An arginine on one helix of the target, a putative Fis-like DNA-binding protein from Moraxella, meets the CDR3 loop of the starting nanobody. The rest of the site mixes acidic side chains, nonpolar patches and exposed loop backbone. All structures and binding effects described here are inferred by computation, not observed in experiments.

Target sequence: MIDYTKTPDQPLSVYVEHAVQKFFENADTEHAGRLYEVFLHDLEQSLFAATLRHTNGNQSKTAELLGMNRGTLRTKLKFHGLI

Starting nanobody: QWQLVESGGGLVQAGGSLRLSCTASGFTISTNRMAWYRQTAGNEREWVAFIYRRGYPVYAKSVKGRFTISRDNAKNTVYLQMNSLKPEDTAVYYCATRRVSWRPEDNKDYWGQGTPVTVSS

Computed backbone of the complex, before any changes:
């Protein structure tokens, strides 16, 4: 079992591949038509939470770091319950 | 205080149906991914179904085609409709959610008390 909290040396893509592999191993995917939205939801929630933590809650700086429009980021942050 | 309260468990014959409910207080379920887990005697809790904020469900392979997760945001309640029940579905069923925050100290898992389901042959 890989402990992702203790192995920061791997590229992000390796962690994402492992997470997606685990999902397909355990989940019913035969009738799933919205997995992109499922994966994107989890990715966005984690990404925004971690970046806001890095900026101590500064939404403008978070938008700048992510290269996102401030209004777009704010809408997504509200959607994810982060503000 | 975030709180989850399950109800609807009981004894049912194999092939029967049961509907579980989970009412949330202290937060609005529309802002959270909600989940059902179950636990059999001597085993770890296993996930059964998630429902994402836009209403997208994800199911474990073991319950595919038999269980349906849904929610009513106006009632702040999540449901698990369990059809074609089998003895191996016997478990304590838990409603759960994770509070996700950019502050690490506010990240927390919340669980209901559990509602027992027994499926007899």
């Amino acid at each position: 079992m890989i402990d992702y909290t203790k192995t920061p040396d791997q590229p992000l893509s390796v962690y994402v591949e492992h997470a997606v592999q685990k999902f397909f191993e355990n989940a019913d995917t035969e009738h799933a038509g919205r997995l992109y939205e499922v994966f994107l939801h989890d990715l966005e929630q984690s990404l925004f939470a971690a970046t806001l933590r890095h900026t101590n809650g500064n939404q403008s700086k978070t938008a700048e770091l992510l290269g996102m429009n401030r209004g777009t980021l704010r809408t997504k942050l509200k959607f994810h319950g982060l503000i | 205080q975030w709180q989850l309260v399950e109800s609807g468990g009981g004894l049912v014959q194999a092939g029967g149906s049961l509907r579980l409910s989970c009412t949330a207080s202290g937060f609005t379920i529309s802002t959270n991914r909600m989940a059902w887990y179950r636990q059999t005697a001597g085993n770890e809790r296993e996930w059964v179904a998630f429902i994402y904020r836009r209403g997208y469900p994800v199911y474990a392979k073991s319950v595919k085609g038999r269980f349906t997760i849904s929610r009513d945001n106006a009632k702040n309640t999540v449901y698990l409709q369990m059809n074609s029940l089998k003895p191996e579905d016997t478990a304590v069923y838990y409603c759960a959610t994770r509070r996700v925050s950019w502050r690490p100290e506010d990240n927390k898992d919340y669980w209901g008390q559990g509602t027992p389901v027994t499926v007899s042959s």

Each design mutates the baseline, meaning the best nanobody so far. Residues are numbered sequentially along each chain, not by an antibody scheme.

## Design 1

What happens when CDR3 takes the mutation serine 101 to glutamine?

Prediction: Predicted binding is much weaker. The binder's Ser101 hydrogen-bonds through its backbone to target Arg53, whereas the mutant cannot be placed reliably on the target. Glutamine has the same backbone atoms, so its larger side chain may be disturbing the loop.

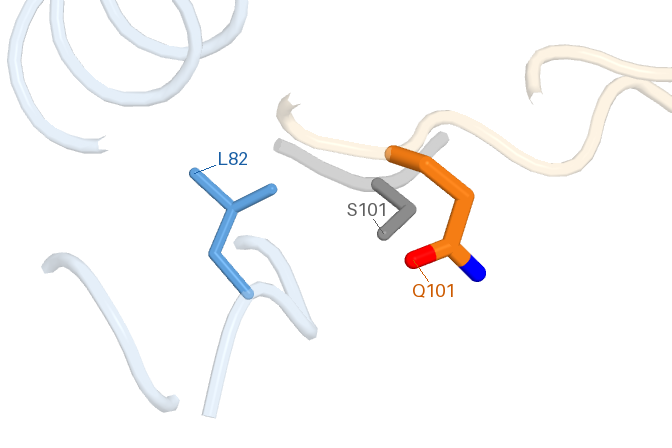
Serine 101 to glutamine near target Leu82, with the old side chain gray, the new one orange and target residues blue. Here and below, any dashes link polar atoms that lie close in one sampled model; some don't hold up in repeat predictions, and the text doesn't count them.

## Design 2

How does the nanobody fare with valine 58 to isoleucine in CDR2 and proline 104 to isoleucine in CDR3?

Prediction: The pair is predicted to be advantageous and becomes the baseline. Ile58 keeps valine's contact with target Phe23, while Ile104 only grazes target Arg53, against which proline packed. A slightly larger nonpolar group may suit Phe23, but the contacts show no clear gain and neither mutation is tested alone.

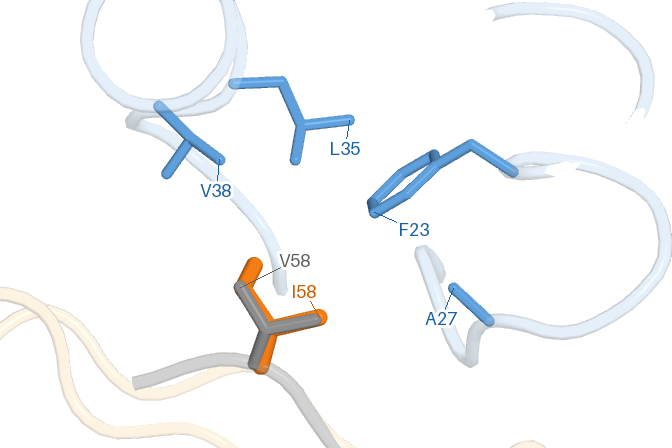
Valine 58 to isoleucine beside target Phe23, Ala27, Leu35 and Val38.

## Design 3

What follows from arginine 33 to tyrosine in CDR1, plus arginine 53 to serine, arginine 54 to asparagine and isoleucine 58 to tryptophan in CDR2?

Prediction: This design is strongly disfavored by the calculation, and no dependable complex emerges. In the baseline, binder Arg33 forms a salt bridge with target Asp42, and the binder's own Arg53 contacts target Phe79. Losing that bridge could hurt, as could crowding target Phe23 with tryptophan.

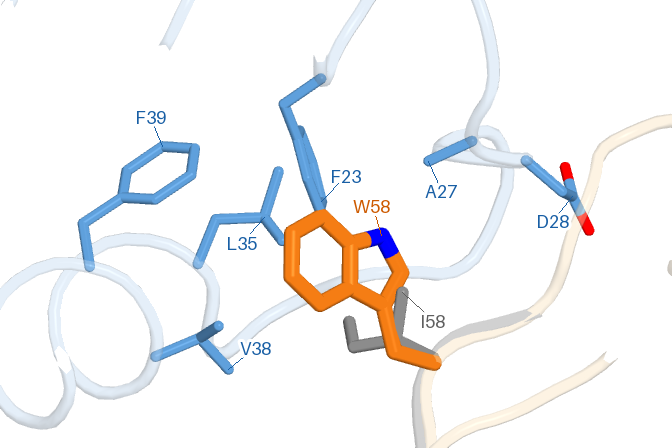
Isoleucine 58 to tryptophan, laid onto the baseline's pose, near target Phe23, Leu35 and Val38.

## Design 4

What does arginine 53 to proline do in the binder's CDR2?

Prediction: The predicted effect is positive, and the mutation is carried forward. Arginine lay against target Phe79 and hydrogen-bonded to its backbone. Proline gives up that bond but rests on both Phe79 and target His41, suggesting that a compact, rigid ring suits these aromatic neighbors.

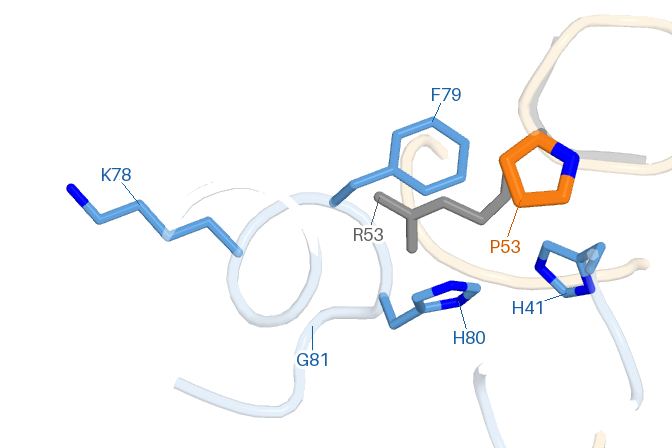
Arginine 53 to proline near target His41 and Phe79.

## Design 5

How does CDR3 respond to serine 101 to alanine with tryptophan 102 to glutamate?

Prediction: The result is expected to be a much weaker binder. Trp102 covered target Ala49, Leu52, Arg53, Asn56 and Gly57. The new residues merely skim this patch, and both backbone hydrogen bonds to target Arg53 vanish. A charged glutamate is probably a poor substitute for the broad ring, though alanine may contribute.

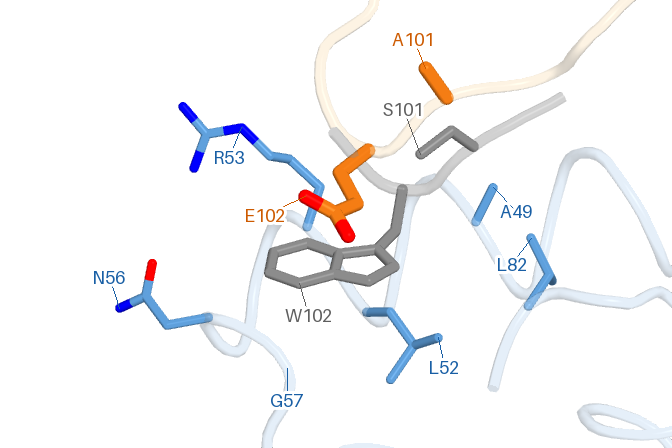
Tryptophan 102 to glutamate and serine 101 to alanine near target Ala49, Leu52 and Arg53.

## Design 6

What is the effect of asparagine 107 to aspartate in CDR3?

Prediction: It is predicted to be tolerated, with little change, so the baseline stays. Asparagine only brushed target Arg53, whereas aspartate forms a salt bridge with it. The cost of drawing charges out of water may offset their attraction.

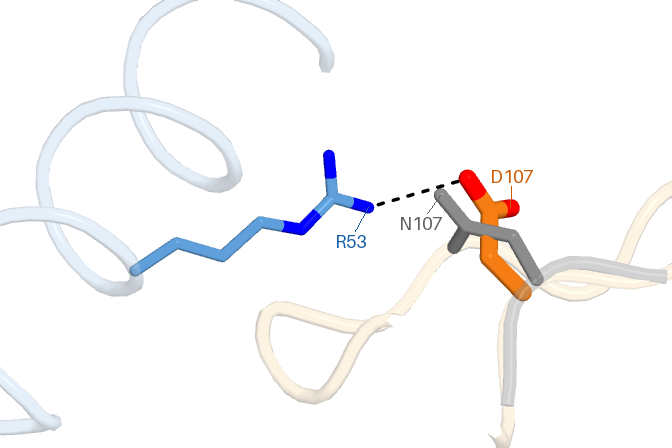
Asparagine 107 to aspartate beside target Arg53.

## Design 7

Does proline 57 to leucine in CDR2 make a difference?

Prediction: Predicted binding is weaker. Proline had no consistent contact with the target, and leucine only just reaches target His31 and Ala32. These contacts do not explain the loss.

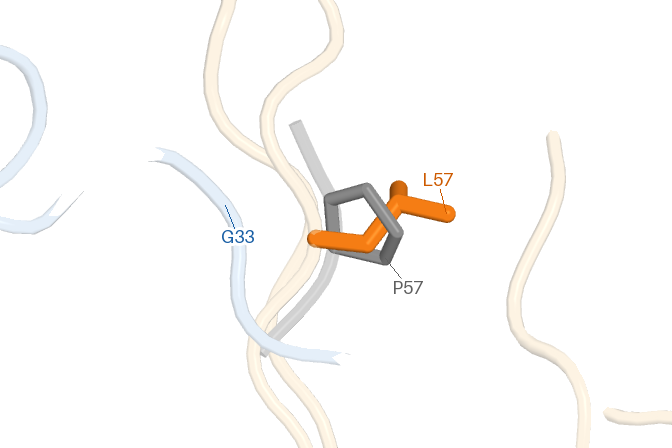
Proline 57 to leucine near target Gly33.

## Design 8

What if all three CDRs change, through arginine 33 to lysine, arginine 54 to aspartate, tyrosine 56 to glutamate and tryptophan 102 to glutamine?

Prediction: The combination is predicted to be severely damaging, leaving the binding arrangement uncertain. In the baseline, Arg54 forms a salt bridge with target Glu37, and Tyr56 lies against target Arg34 and Glu37. Two new acids may repel that glutamate, and Trp102's ring is lost too. Lysine 33 keeps the charge that faced target Asp42.

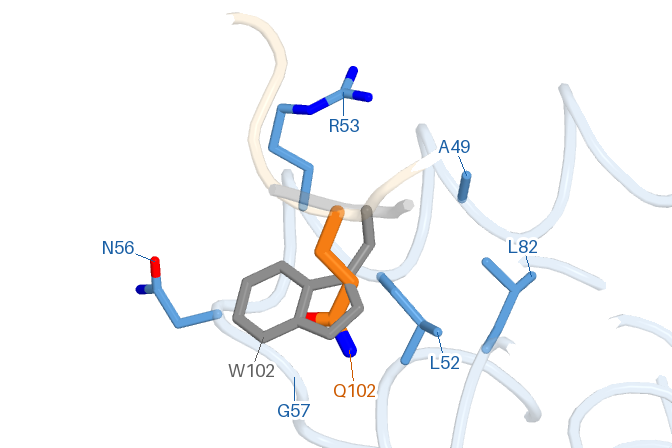
Tryptophan 102 to glutamine near target Ala49, Leu52 and Arg53.

## Design 9

How does a CDR3 with arginine 98 to tyrosine, valine 100 to lysine, tryptophan 102 to phenylalanine and isoleucine 104 to tryptophan compare?

Prediction: It is disfavored by the calculation. Phe102 keeps most of tryptophan's contacts but misses target Asn56, and binder Lys61 loses a hydrogen bond to the backbone of target Phe24. Lys100 reaches target Ala49 as well as Gln45, position 104 still meets target Arg53, and position 98 still lacks a steady partner. The smaller ring at 102 is one possible cause.

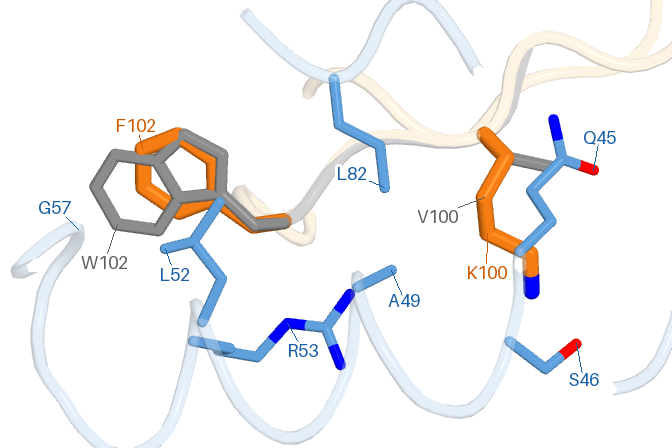
Tryptophan 102 to phenylalanine and valine 100 to lysine near target Gln45, Ala49, Leu52 and Arg53.

## Design 10

What comes of tyrosine 56 to lysine in CDR2, with tryptophan 102 to aspartate, arginine 103 to tyrosine and isoleucine 104 to leucine in CDR3?

Prediction: The predicted effect is strongly negative, and the nanobody finds no convincing placement. Aromatic rings disappear from two separate patches, Tyr56's by target Arg34 and Glu37 and Trp102's around target Leu52. Together these losses may remove too much packing.

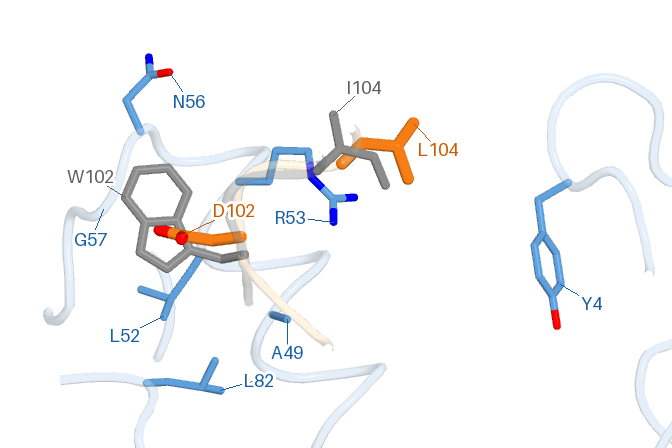
Tryptophan 102 to aspartate and isoleucine 104 to leucine near target Tyr4, Leu52 and Arg53.

## Design 11

What about arginine 33 to glutamate in CDR1?

Prediction: This mutation is predicted to be highly damaging. Arginine paired with target Asp42, and with glutamate no trustworthy complex forms. The likely reason is that attraction between opposite charges turns into repulsion.

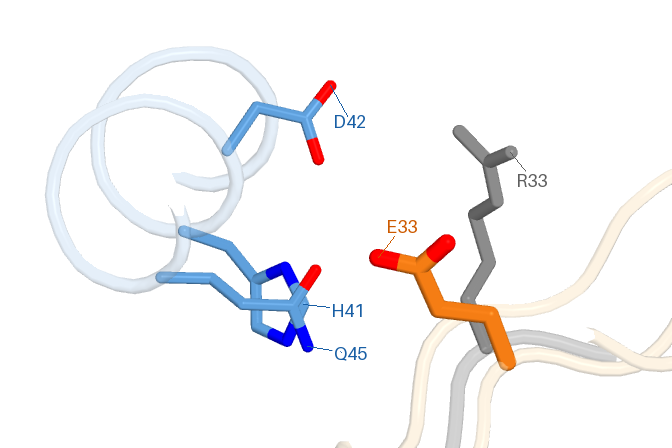
Arginine 33 to glutamate near target His41, Asp42 and Gln45.

## Design 12

Where do proline 53 to tryptophan and tryptophan 102 to asparagine leave the binder?

Prediction: Predicted binding is far weaker, and the binder's position is unresolved. Tryptophan may be too bulky for proline's place against target His41 and Phe79, while asparagine probably cannot span the patch around target Leu52. Their effects cannot be separated here.

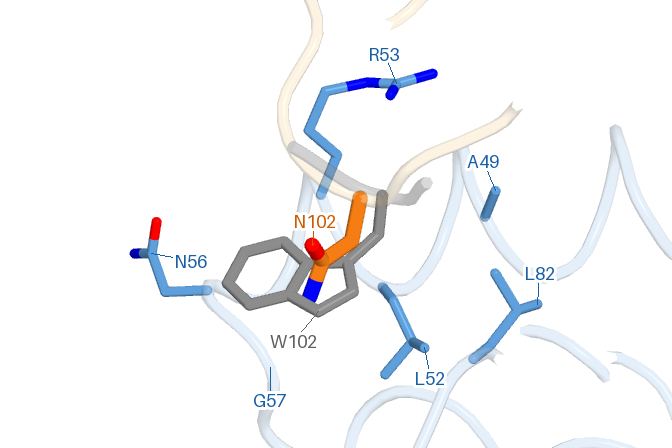
Tryptophan 102 to asparagine near target Leu52, Arg53 and Asn56.

## Design 13

What does tryptophan 102 to aspartate do by itself?

Prediction: The mutant is expected to be a weaker binder. Aspartate still touches target Leu52 and Arg53 but loses Ala49, Asn56, Gly57 and the backbone hydrogen bond. This points to the value of tryptophan's broad surface. The drop is smaller than in design 10, suggesting that the other mutations there added harm.

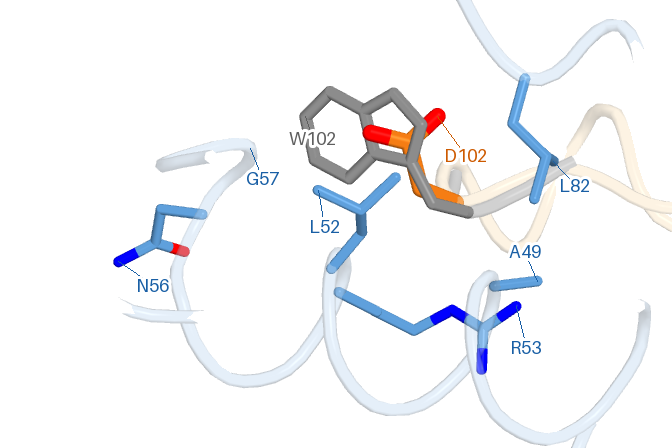
Tryptophan 102 to aspartate near target Ala49, Leu52, Arg53, Asn56 and Gly57.

## Design 14

How do threonine 31 to serine and arginine 33 to lysine in CDR1 combine with proline 57 to leucine and asparagine 107 to aspartate?

Prediction: The set is favored by the calculation and becomes the baseline. Lys33 preserves the salt bridge to target Asp42, and Asp107 adds one to target Arg53. Ser31 trades threonine's contact with target Gly81 for a faint one with Phe79, while Leu57 has no steady partner. Elsewhere, binder Tyr56 gains packing against target Val38, and binder Lys61 against target Glu25.

Alone, Leu57 was predicted to be damaging and Asp107 neutral. The gain may come from the CDR1 mutations or from the combination.

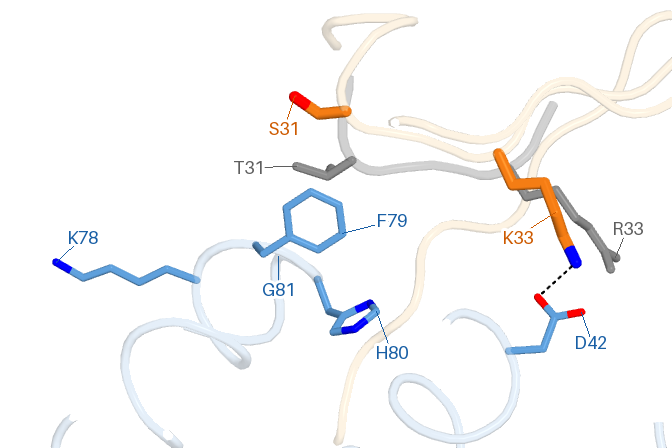
Threonine 31 to serine and arginine 33 to lysine near target Asp42, Phe79 and Gly81.

## Design 15

What results from isoleucine 58 to methionine and tyrosine 59 to lysine in CDR2, with valine 100 to tyrosine and isoleucine 104 to tryptophan in CDR3?

Prediction: The predicted effect is sharply negative. Both CDR2 positions keep their contacts, Tyr100 extends from target Gln45 to Ser46 and Ala49, and Trp104 swaps packing on target Arg53 for a backbone hydrogen bond. However, Trp102 loses target Ala49 and its own backbone bond to Arg53, and framework Trp47 loses target Asn26. Bulky neighbors may be displacing Trp102.

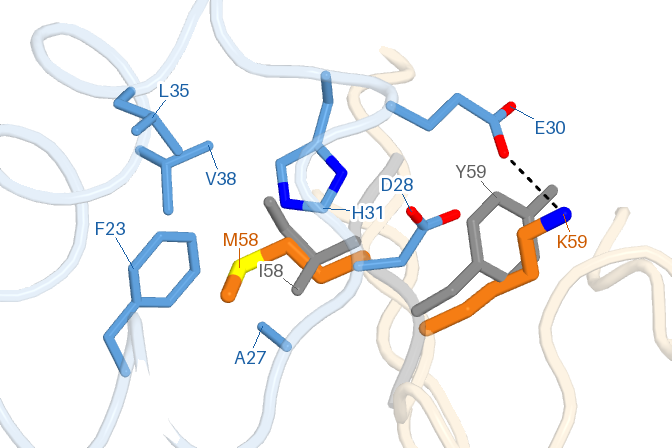
Isoleucine 58 to methionine and tyrosine 59 to lysine near target Phe23, Asp28 and Val38.

## Design 16

How does arginine 54 to lysine in CDR2 fare?

Prediction: Predicted binding is essentially unchanged, and the baseline keeps arginine. Either side chain lies against target Phe79, so a long, positively charged residue of either kind seems to serve.

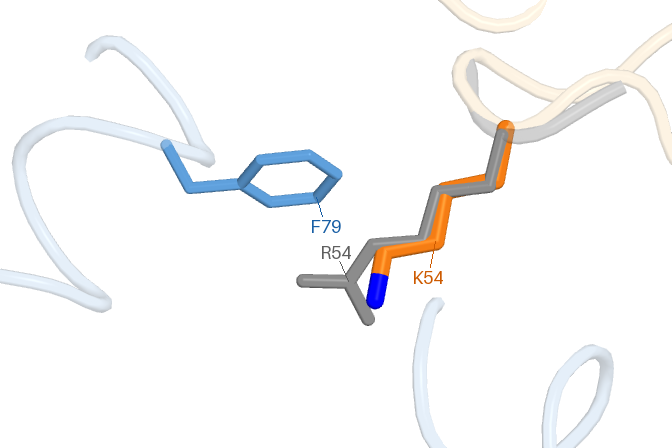
Arginine 54 to lysine beside target Phe79.

## What the target wants

Design 14 is the best overall and is expected to be a much stronger binder than the start, although its modelled interface is only moderately confident. It carries the new residues Ser31, Lys33, Pro53, Leu57, Ile58, Ile104 and Asp107.

Final nanobody: QWQLVESGGGLVQAGGSLRLSCTASGFTISSNKMAWYRQTAGNEREWVAFIYPRGYLIYAKSVKGRFTISRDNAKNTVYLQMNSLKPEDTAVYYCATRRVSWRIEDDKDYWGQGTPVTVSS

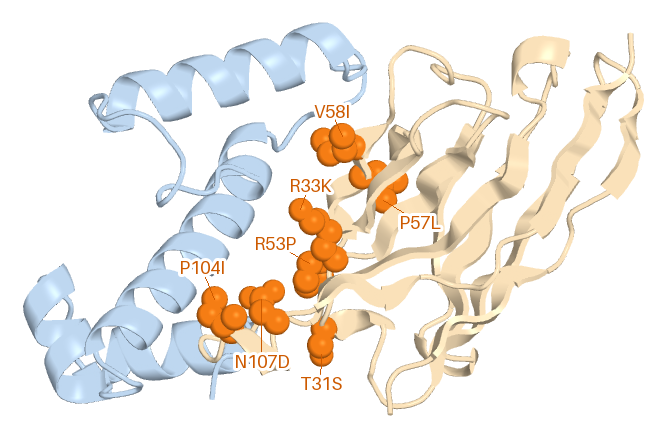
The final complex, with the target pale blue, the binder pale orange and side chains that differ from the start as orange spheres.

The predictions favor a positive charge at binder position 33, facing target Asp42, and tryptophan at 102, spread across the patch around target Leu52 and Arg53. They also favor keeping the small Ser101 and placing proline at 53 against target His41 and Phe79. Position 54 accepts arginine or lysine.

The best design also sets Tyr52, Tyr56 and Ile58 around target Val38, while Tyr59 and framework Trp47, Lys61 and Lys64 hold the target stretch from Phe24 to Glu30. None of these is tested alone.

The predictions argue against an acid at 33, glutamine at 101 and small polar residues at 102. Less certainly, they disfavor acids near target Glu37 and extra bulk at 100 and 104. Overall, they favor preserving the central salt bridge and the tryptophan's fit over simply adding contacts.